Redesigning a minibinder for tRNA(Ile)-lysidine synthase

The starting design is an 84-residue minibinder that rests two helices and its C-terminal tail against tRNA(Ile)-lysidine synthase from Erythrobacteraceae. All structures and binding effects here are model predictions, and experiments might show otherwise.

Target sequence, possibly a single domain: MSGGPDSMALLGLAAASFDGAVEVATVDHGLRKEAAEECALVERVCAERSIPCTTLRITVAEGNRQDRARAARYAALGRWAGQRGLAAIATAHHADDQVETLLMRLNRGSGLAGLAGIRARAEIEGCPVPVLRPLLGFTKGELQTVVGCLSLPVVQDPSNRDDRYDRVRIRQQIAGVDWIDRKAFARSAAHLSEAEQTLESLAEELWNAAAVESGQKVEIRVPSQPDLAARLIARAVRTVGGTVSTGEAQAFLKTMGTRGNIGGVLIERHSDRYVCTPEPPRRGG

Starting design: MLTREELKERFLKDAKKDGYDGKRDELEKVFDRFLDLVDPDADDEDILQAGWLAPYFNPIQVKLGNDDDDDDDSFEIYKSIVII

Backbone model:
Amino acid sequence: MSGGPDSMALLGLAAASFDGAVEVATVDHGLRKEAAEECALVERVCAERSIPCTTLRITVAEGNRQDRARAARYAALGRWAGQRGLAAIATAHHADDQVETLLMRLNRGSGLAGLAGIRARAEIEGCPVPVLRPLLGFTKGELQTVVGCLSLPVVQDPSNRDDRYDRVRIRQQIAGVDWIDRKAFARSAAHLSEAEQTLESLAEELWNAAAVESGQKVEIRVPSQPDLAARLIARAVRTVGGTVSTGEAQAFLKTMGTRGNIGGVLIERHSDRYVCTPEPPRRGG
Amino acid sequence: MLTREELKERFLKDAKKDGYDGKRDELEKVFDRFLDLVDPDADDEDILQAGWLAPYFNPIQVKLGNDDDDDDDSFEIYKSIVII
Repeated sequence: MSGGPDSMALLGLAAASFDGAVEVATVDHGLRKEAAEECALVERVCAERSIPCTTLRITVAEGNRQDRARAARYAALGRWAGQRGLAAIATAHHADDQVETLLMRLNRGSGLAGLAGIRARAEIEGCPVPVLRPLLGFTKGELQTVVGCLSLPVVQDPSNRDDRYDRVRIRQQIAGVDWIDRKAFARSAAHLSEAEQTLESLAEELWNAAAVESGQKVEIRVPSQPDLAARLIARAVRTVGGTVSTGEAQAFLKTMGTRGNIGGVLIERHSDRYVCTPEPPRRGG
Repeated sequence: MLTREELKERFLKDAKKDGYDGKRDELEKVFDRFLDLVDPDADDEDILQAGWLAPYFNPIQVKLGNDDDDDDDSFEIYKSIVII
């Protein structure tokens, strides 16, 4: 927990609603001086309420600090949850976060997977328990009312102030905008998430029925529907060791002839059958 | 200022109006636990609004999803986690 109002509301609701064990982990990334004070507040709130609380300290490696910090955080939480025998990790993401995410992704031209937004339940690599976001249907205002009713202390300037500039700008521009129905945005993301899950499940079934892997070669018959074809080809590229998004695969399939290269993979088309192999070095002559 | 029993009666009336179908004892139990945590000076309408969220908070019933676009949305890095 960051000790902000969202996390404190999550704590209060879990304490009231859940009959099972509730334990708190607060993560100190070591990125900001204020992180230790934020963790100490969370520890005090938990101690006053007899809720087990653990402070997890992590070190973020060099490189893309945000990606590495996220991976390190979920790995630490997953190990902690496993050691404690806990069934899941819950985070305090809510409907207003979903609005910000959807607007950012719309401005980038994201497809279905991106517009499905923040998932209510996710399996994250390196984390052996599911990650749950049980507050996605609740607005920030509703969570603030919970914090107020329970007189929970909150951290001023919580660590989520390290959000990207684009997200901070959107949050400021939509603050107090009453014609945006934040719960409706969250419901739309949930509907799109269900559709995305359905298409991924269908692609998985088609893959299991039709893909033939031999050595570094994948052969697969794909359906005529462009989205399903793109999902299967992207999977084939990744299986051969390449890298491609579904959107890139869809654009590629639209323009390729009988052969082409994408993501380090050579793809040969024979009607609806595709043969995917690692890209050979090109020879000039 | 409503009494505890008046708050519970109003909560259950609102739940029935909203179409929540039939686990009155469980709803009342959850709302009672919420009331045990409430600041005695809290406003009655705030208590009803906030307490209304508690029965719908059920992380175990959340449907499985994939979190496949998070490399562009790094704000999640610093949100703390409650483990259930």

On binder helix 2, R33, F34 and L37 gather around target A16. Helix 3 runs past target T145, F138 and R121, setting its own F57 against a hydrophobic patch around target L13 and P134. After an acidic loop, a short binder strand makes backbone hydrogen bonds with target E23 and A90. Every mutation below is in the binder and is made on the best design so far.

1. What do R33→Y, D73→N and E76→Q do? Result: The mutant is about level with the start in silico and is not kept. Y33 still touches target A16 but lacks arginine's hydrogen bonds, and Q76 gives up salt bridges to target R70 and R133. The pose shifts, and a new backbone bond from binder S80 to target A87 may partly compensate.

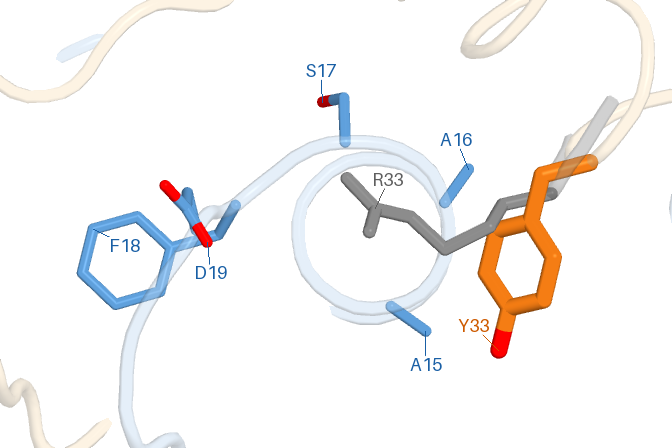
R33→Y beside target A16, S17 and D19, with the old side chain gray, the new one orange and target residues blue. Here and below, any dashes link polar atoms that lie close in one sampled model; a bond that most other predictions lack is treated as absent in the text.

2. How does the binder respond to F34→Y, D68→Y and I77→W? Result: It underperforms the start in silico. Y34 only grazes target A16 and L150, where phenylalanine sits snugly, suggesting that a hydroxyl suits this nonpolar spot poorly. W77 leaves target Q66, A69 and R73 for F18, while Y68 stays peripheral.

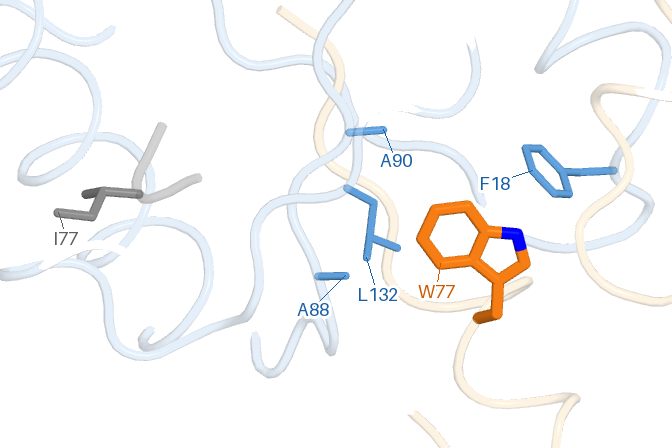
I77→W near target F18, A88, A90 and L132, with the old binder overlaid on the new pose.

3. What about A42→I, L64→D, D72→Q and I81→R? Result: In silico, this set underperforms the start. No reliable pose emerges, so new contacts cannot explain it. Placing charges where binder L64 meets target R121 and binder I81 meets target A90 may spoil nonpolar packing.

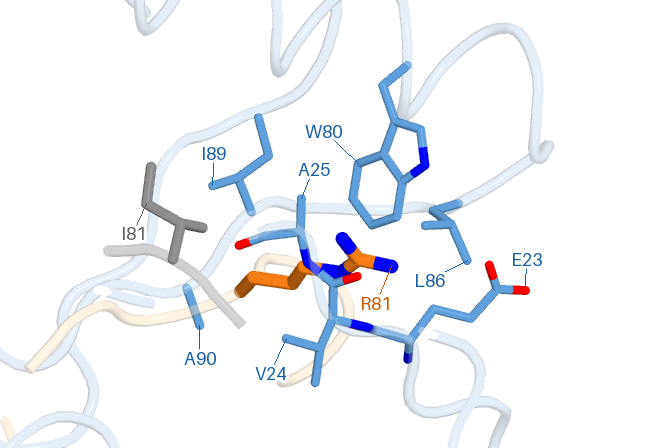
I81→R, overlaid on the earlier pose, near target E23, W80, I89 and A90.

4. What happens with I81→V, I83→L and I84→V? Result: The mutant outperforms the start in silico and becomes the best design so far. In a shifted pose, L83 nestles among target L10, L11, A14, V22 and V24, and V84 moves from target F18 to L77 and I89. The strand's backbone bonds now extend to target A21 and A25. All three side chains remain hydrophobic, so their shapes probably let the strand seat more fully.

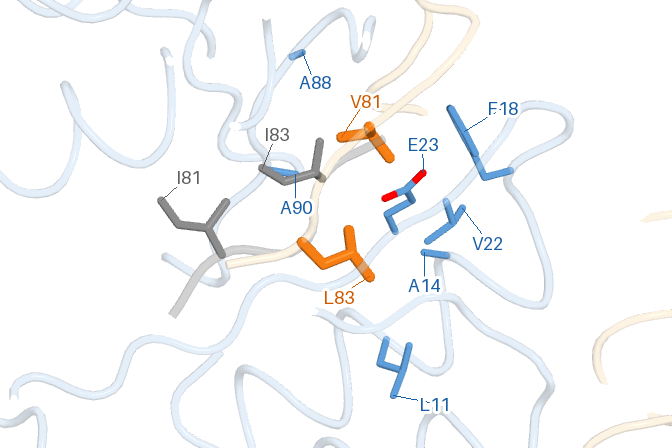
I83→L and I81→V among target L11, A14, F18, V22, E23 and A90.

5. How do V30→L, D46→I and V82→W fare? Result: They underperform the best design so far in silico. W82 reaches more of the target, including A81 and V129, but loses valine's backbone bond to target A88, so its bulk may disturb strand pairing. L30 and I46 also loosen contact with target S17 and T145, respectively.

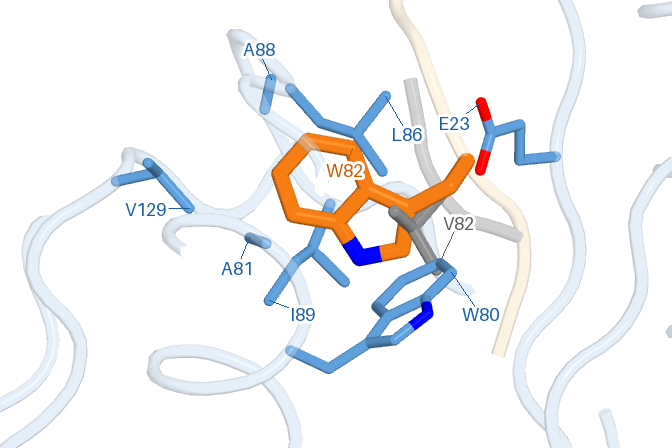
V82→W beside target W80, L86, A88 and V129.

6. What follows from L37→M, N58→A and V82→G? Result: The trio outperforms the best design so far in silico and is carried forward. M37 adds contact with target L150, and A58 gains target S17. G82 surrenders valine's packing against target A25, W80 and L86 yet keeps its bonds to target A88 and A90, suggesting that the backbone matters most here.

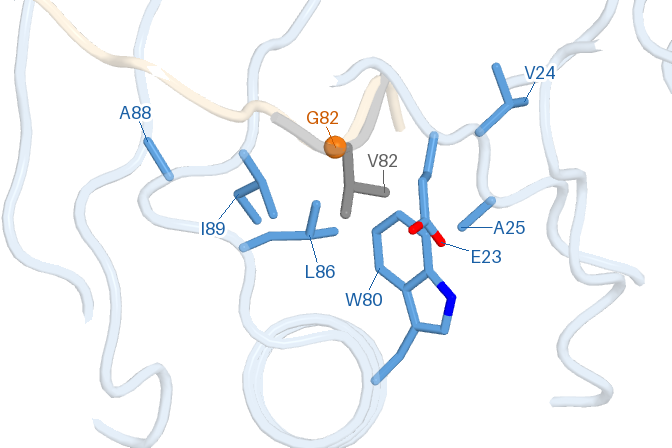
V82→G near target A25, W80, L86 and A88.

7. What is the effect of F34→E, L53→Q, F57→V and G82→A? Result: This mutant underperforms the best design so far by a wide margin in silico. Its placement is too uncertain to assign contacts. The first three mutations put charge, polarity or a smaller group where the binder covers target L150, F138 and L13, plausibly eroding the hydrophobic interface, though A82 may contribute.

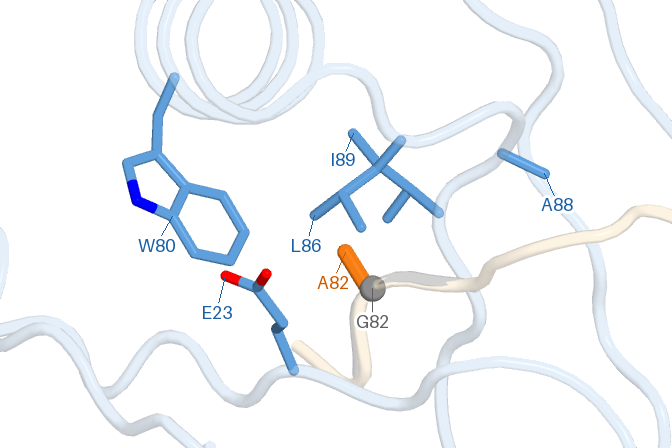
G82→A near target E23, W80, L86 and A88.

8. Where do V30→I, F57→L and S80→K lead? Result: In silico, the mutant outperforms the best design so far and replaces it. I30 touches target A16 as well as S17. L57 stays on the hydrophobic patch, trading target L10 and L135 for F18 and F138. K80 exchanges contact with target L86 for A21 and pairs with the backbone of target A87. Their separate contributions are unknown.

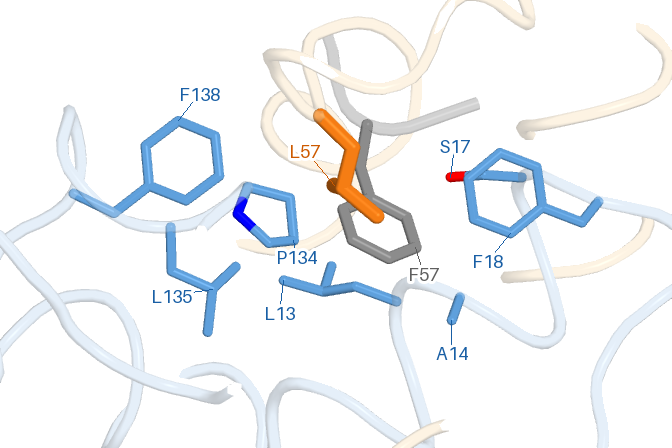
F57→L among target L13, A14, F18, P134 and F138.

9. What comes of A58→Q, P59→L, Q61→M and V62→T? Result: Together they outperform the best design so far in silico, and all are kept. Unlike Q61, which has no steady contact, M61 lies against target F18, A90, L132 and P134, a surface that should suit its flexible, nonpolar chain. Q58 hydrogen-bonds to the backbone of target S17. L59 loses proline's contact with target P134, and T62 stays off the interface.

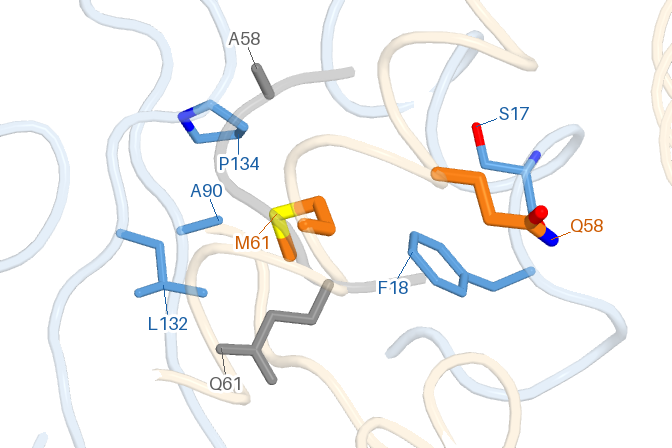
Q61→M and A58→Q near target S17, F18, L132 and P134, with the old binder overlaid on the new pose.

10. How do R33→G, L57→M and L64→E compare with the best design so far? Result: The combination underperforms in silico. G33 lacks arginine's hydrogen bond to the backbone of target A16. E64 loses leucine's contact with target L132 and P134, probably poor partners for a carboxylate. M57 remains on its patch, leaving target L10 for F18 and L135.

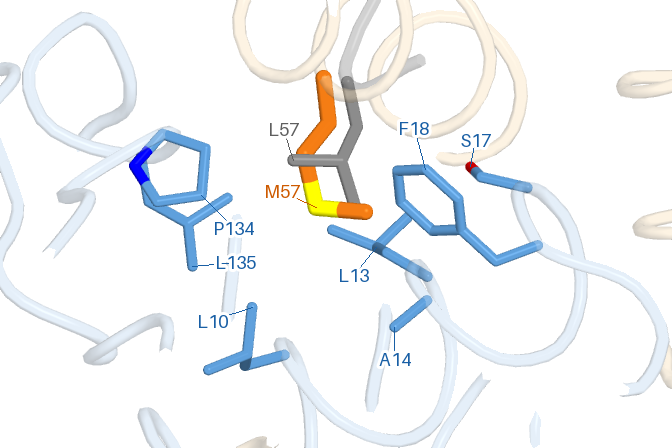
L57→M among target L10, L13, F18, P134 and L135.

11. What if the mutations are F11→E, I47→V and I77→L? Result: In silico, the mutant greatly underperforms the best design so far. It sits differently, with E11 newly touching target A16 and V47 moving from near target C149 to R187; L77 has no steady contact. Binder F11 has none either, so it may instead support the binder's fold, which a charge could upset.

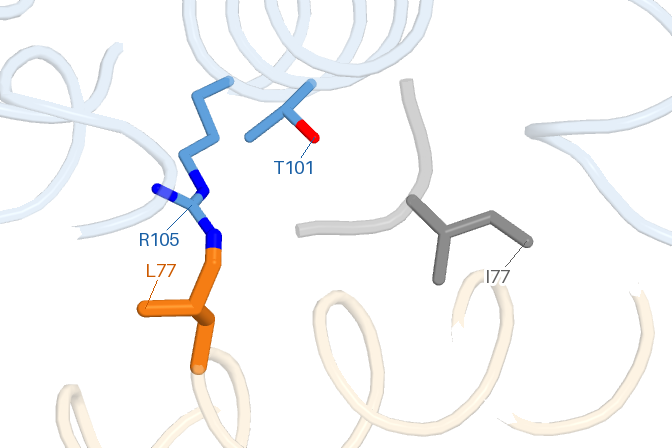
I77→L with target T101 and R105, the old binder overlaid on the new pose.

12. What do Q58→A and G65→V change? Result: The pair outperforms the best design so far in silico and is adopted. A58 keeps contact with target F18 but drops the bond to target S17, while V65 replaces glycine's backbone bond to target R121 with glancing contacts. These losses do not explain the gain, although a new backbone bond between binder V84 and target M1 may help.

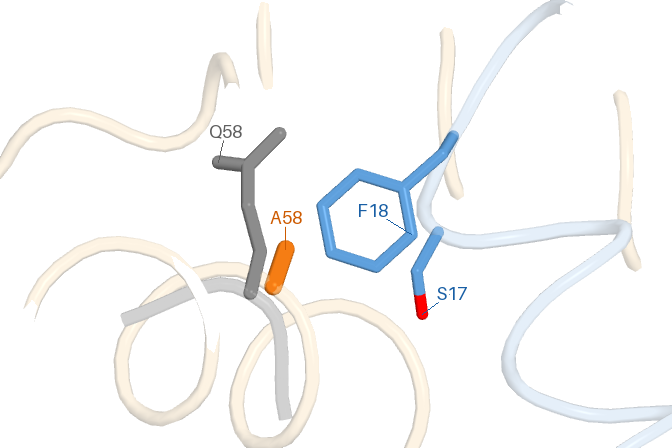
Q58→A beside target S17 and F18.

13. How does a mutant with V38→A, I47→V and D67→N behave? Result: It roughly matches the best design so far in silico and is set aside. A38 and V47 still only brush target C149, and N67 retains contact with target R121. Since I47→V is tolerated here, it is unlikely to explain mutant 11 alone.

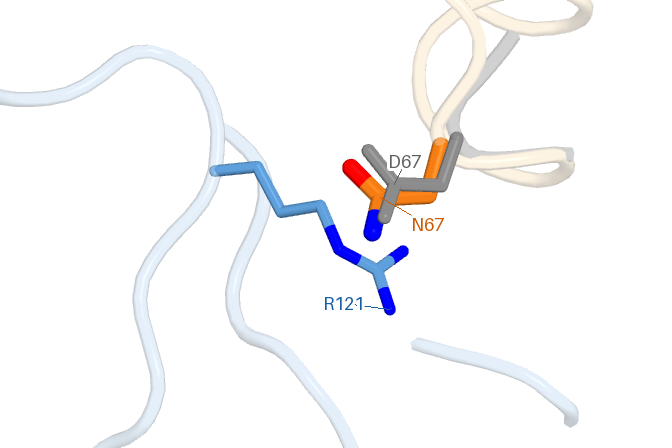
D67→N beside target R121.

14. What happens when F34→Y joins L53→T and A54→L? Result: The mutant underperforms the best design so far in silico. Y34 loses target A16, and the shorter T53 no longer reaches target E142. L54 touches target L13 but forfeits alanine's backbone bond to target S17. Binder L57 and I60 also lose contacts, suggesting that helix 3 sits less closely.

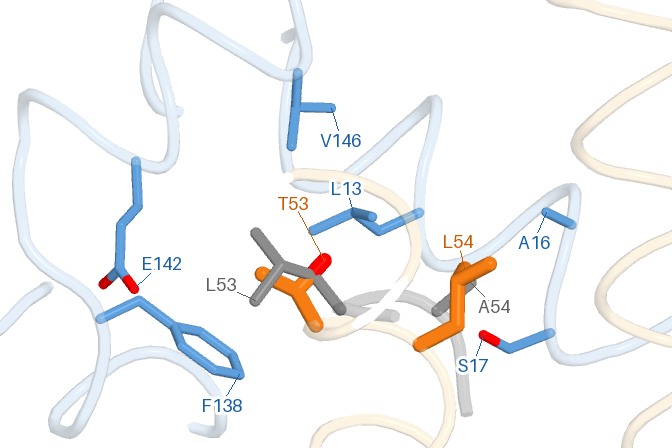
L53→T and A54→L near target L13, S17, F138 and E142.

The best design overall is mutant 12, which far outperforms the start in silico and has a confidently predicted interface. It carries V30→I, L37→M, F57→L, N58→A, P59→L, Q61→M, V62→T, G65→V, S80→K, I81→V, V82→G, I83→L and I84→V.

Final design: MLTREELKERFLKDAKKDGYDGKRDELEKIFDRFLDMVDPDADDEDILQAGWLAPYLALIMTKLVNDDDDDDDSFEIYKKVGLV

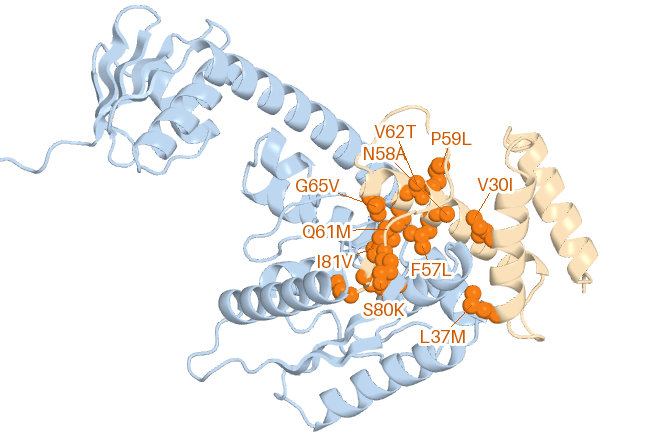
The final complex, with the target pale blue, the binder pale orange and side chains that differ from the start as orange spheres.

What does this target want from a binder? The predictions favor a terminal strand that pairs with the target backbone at A21, E23 and A25 and at A88 and A90. Binder L83 and V84 supply aliphatic packing, and glycine suffices at position 82. They also favor a nonpolar helix face, with binder L53, L57, I60, M61 and L64 covering target L13, F18, L132, P134 and F138, while binder F34 and M37 cover the area around target A16.

Because the mutations come in groups, individual preferences remain inferences. The predictions argue against tyrosine or glutamate at binder position 34, polar residues at 53, acids at 11 and 64, arginine at 81, and bulk at 54 or 82.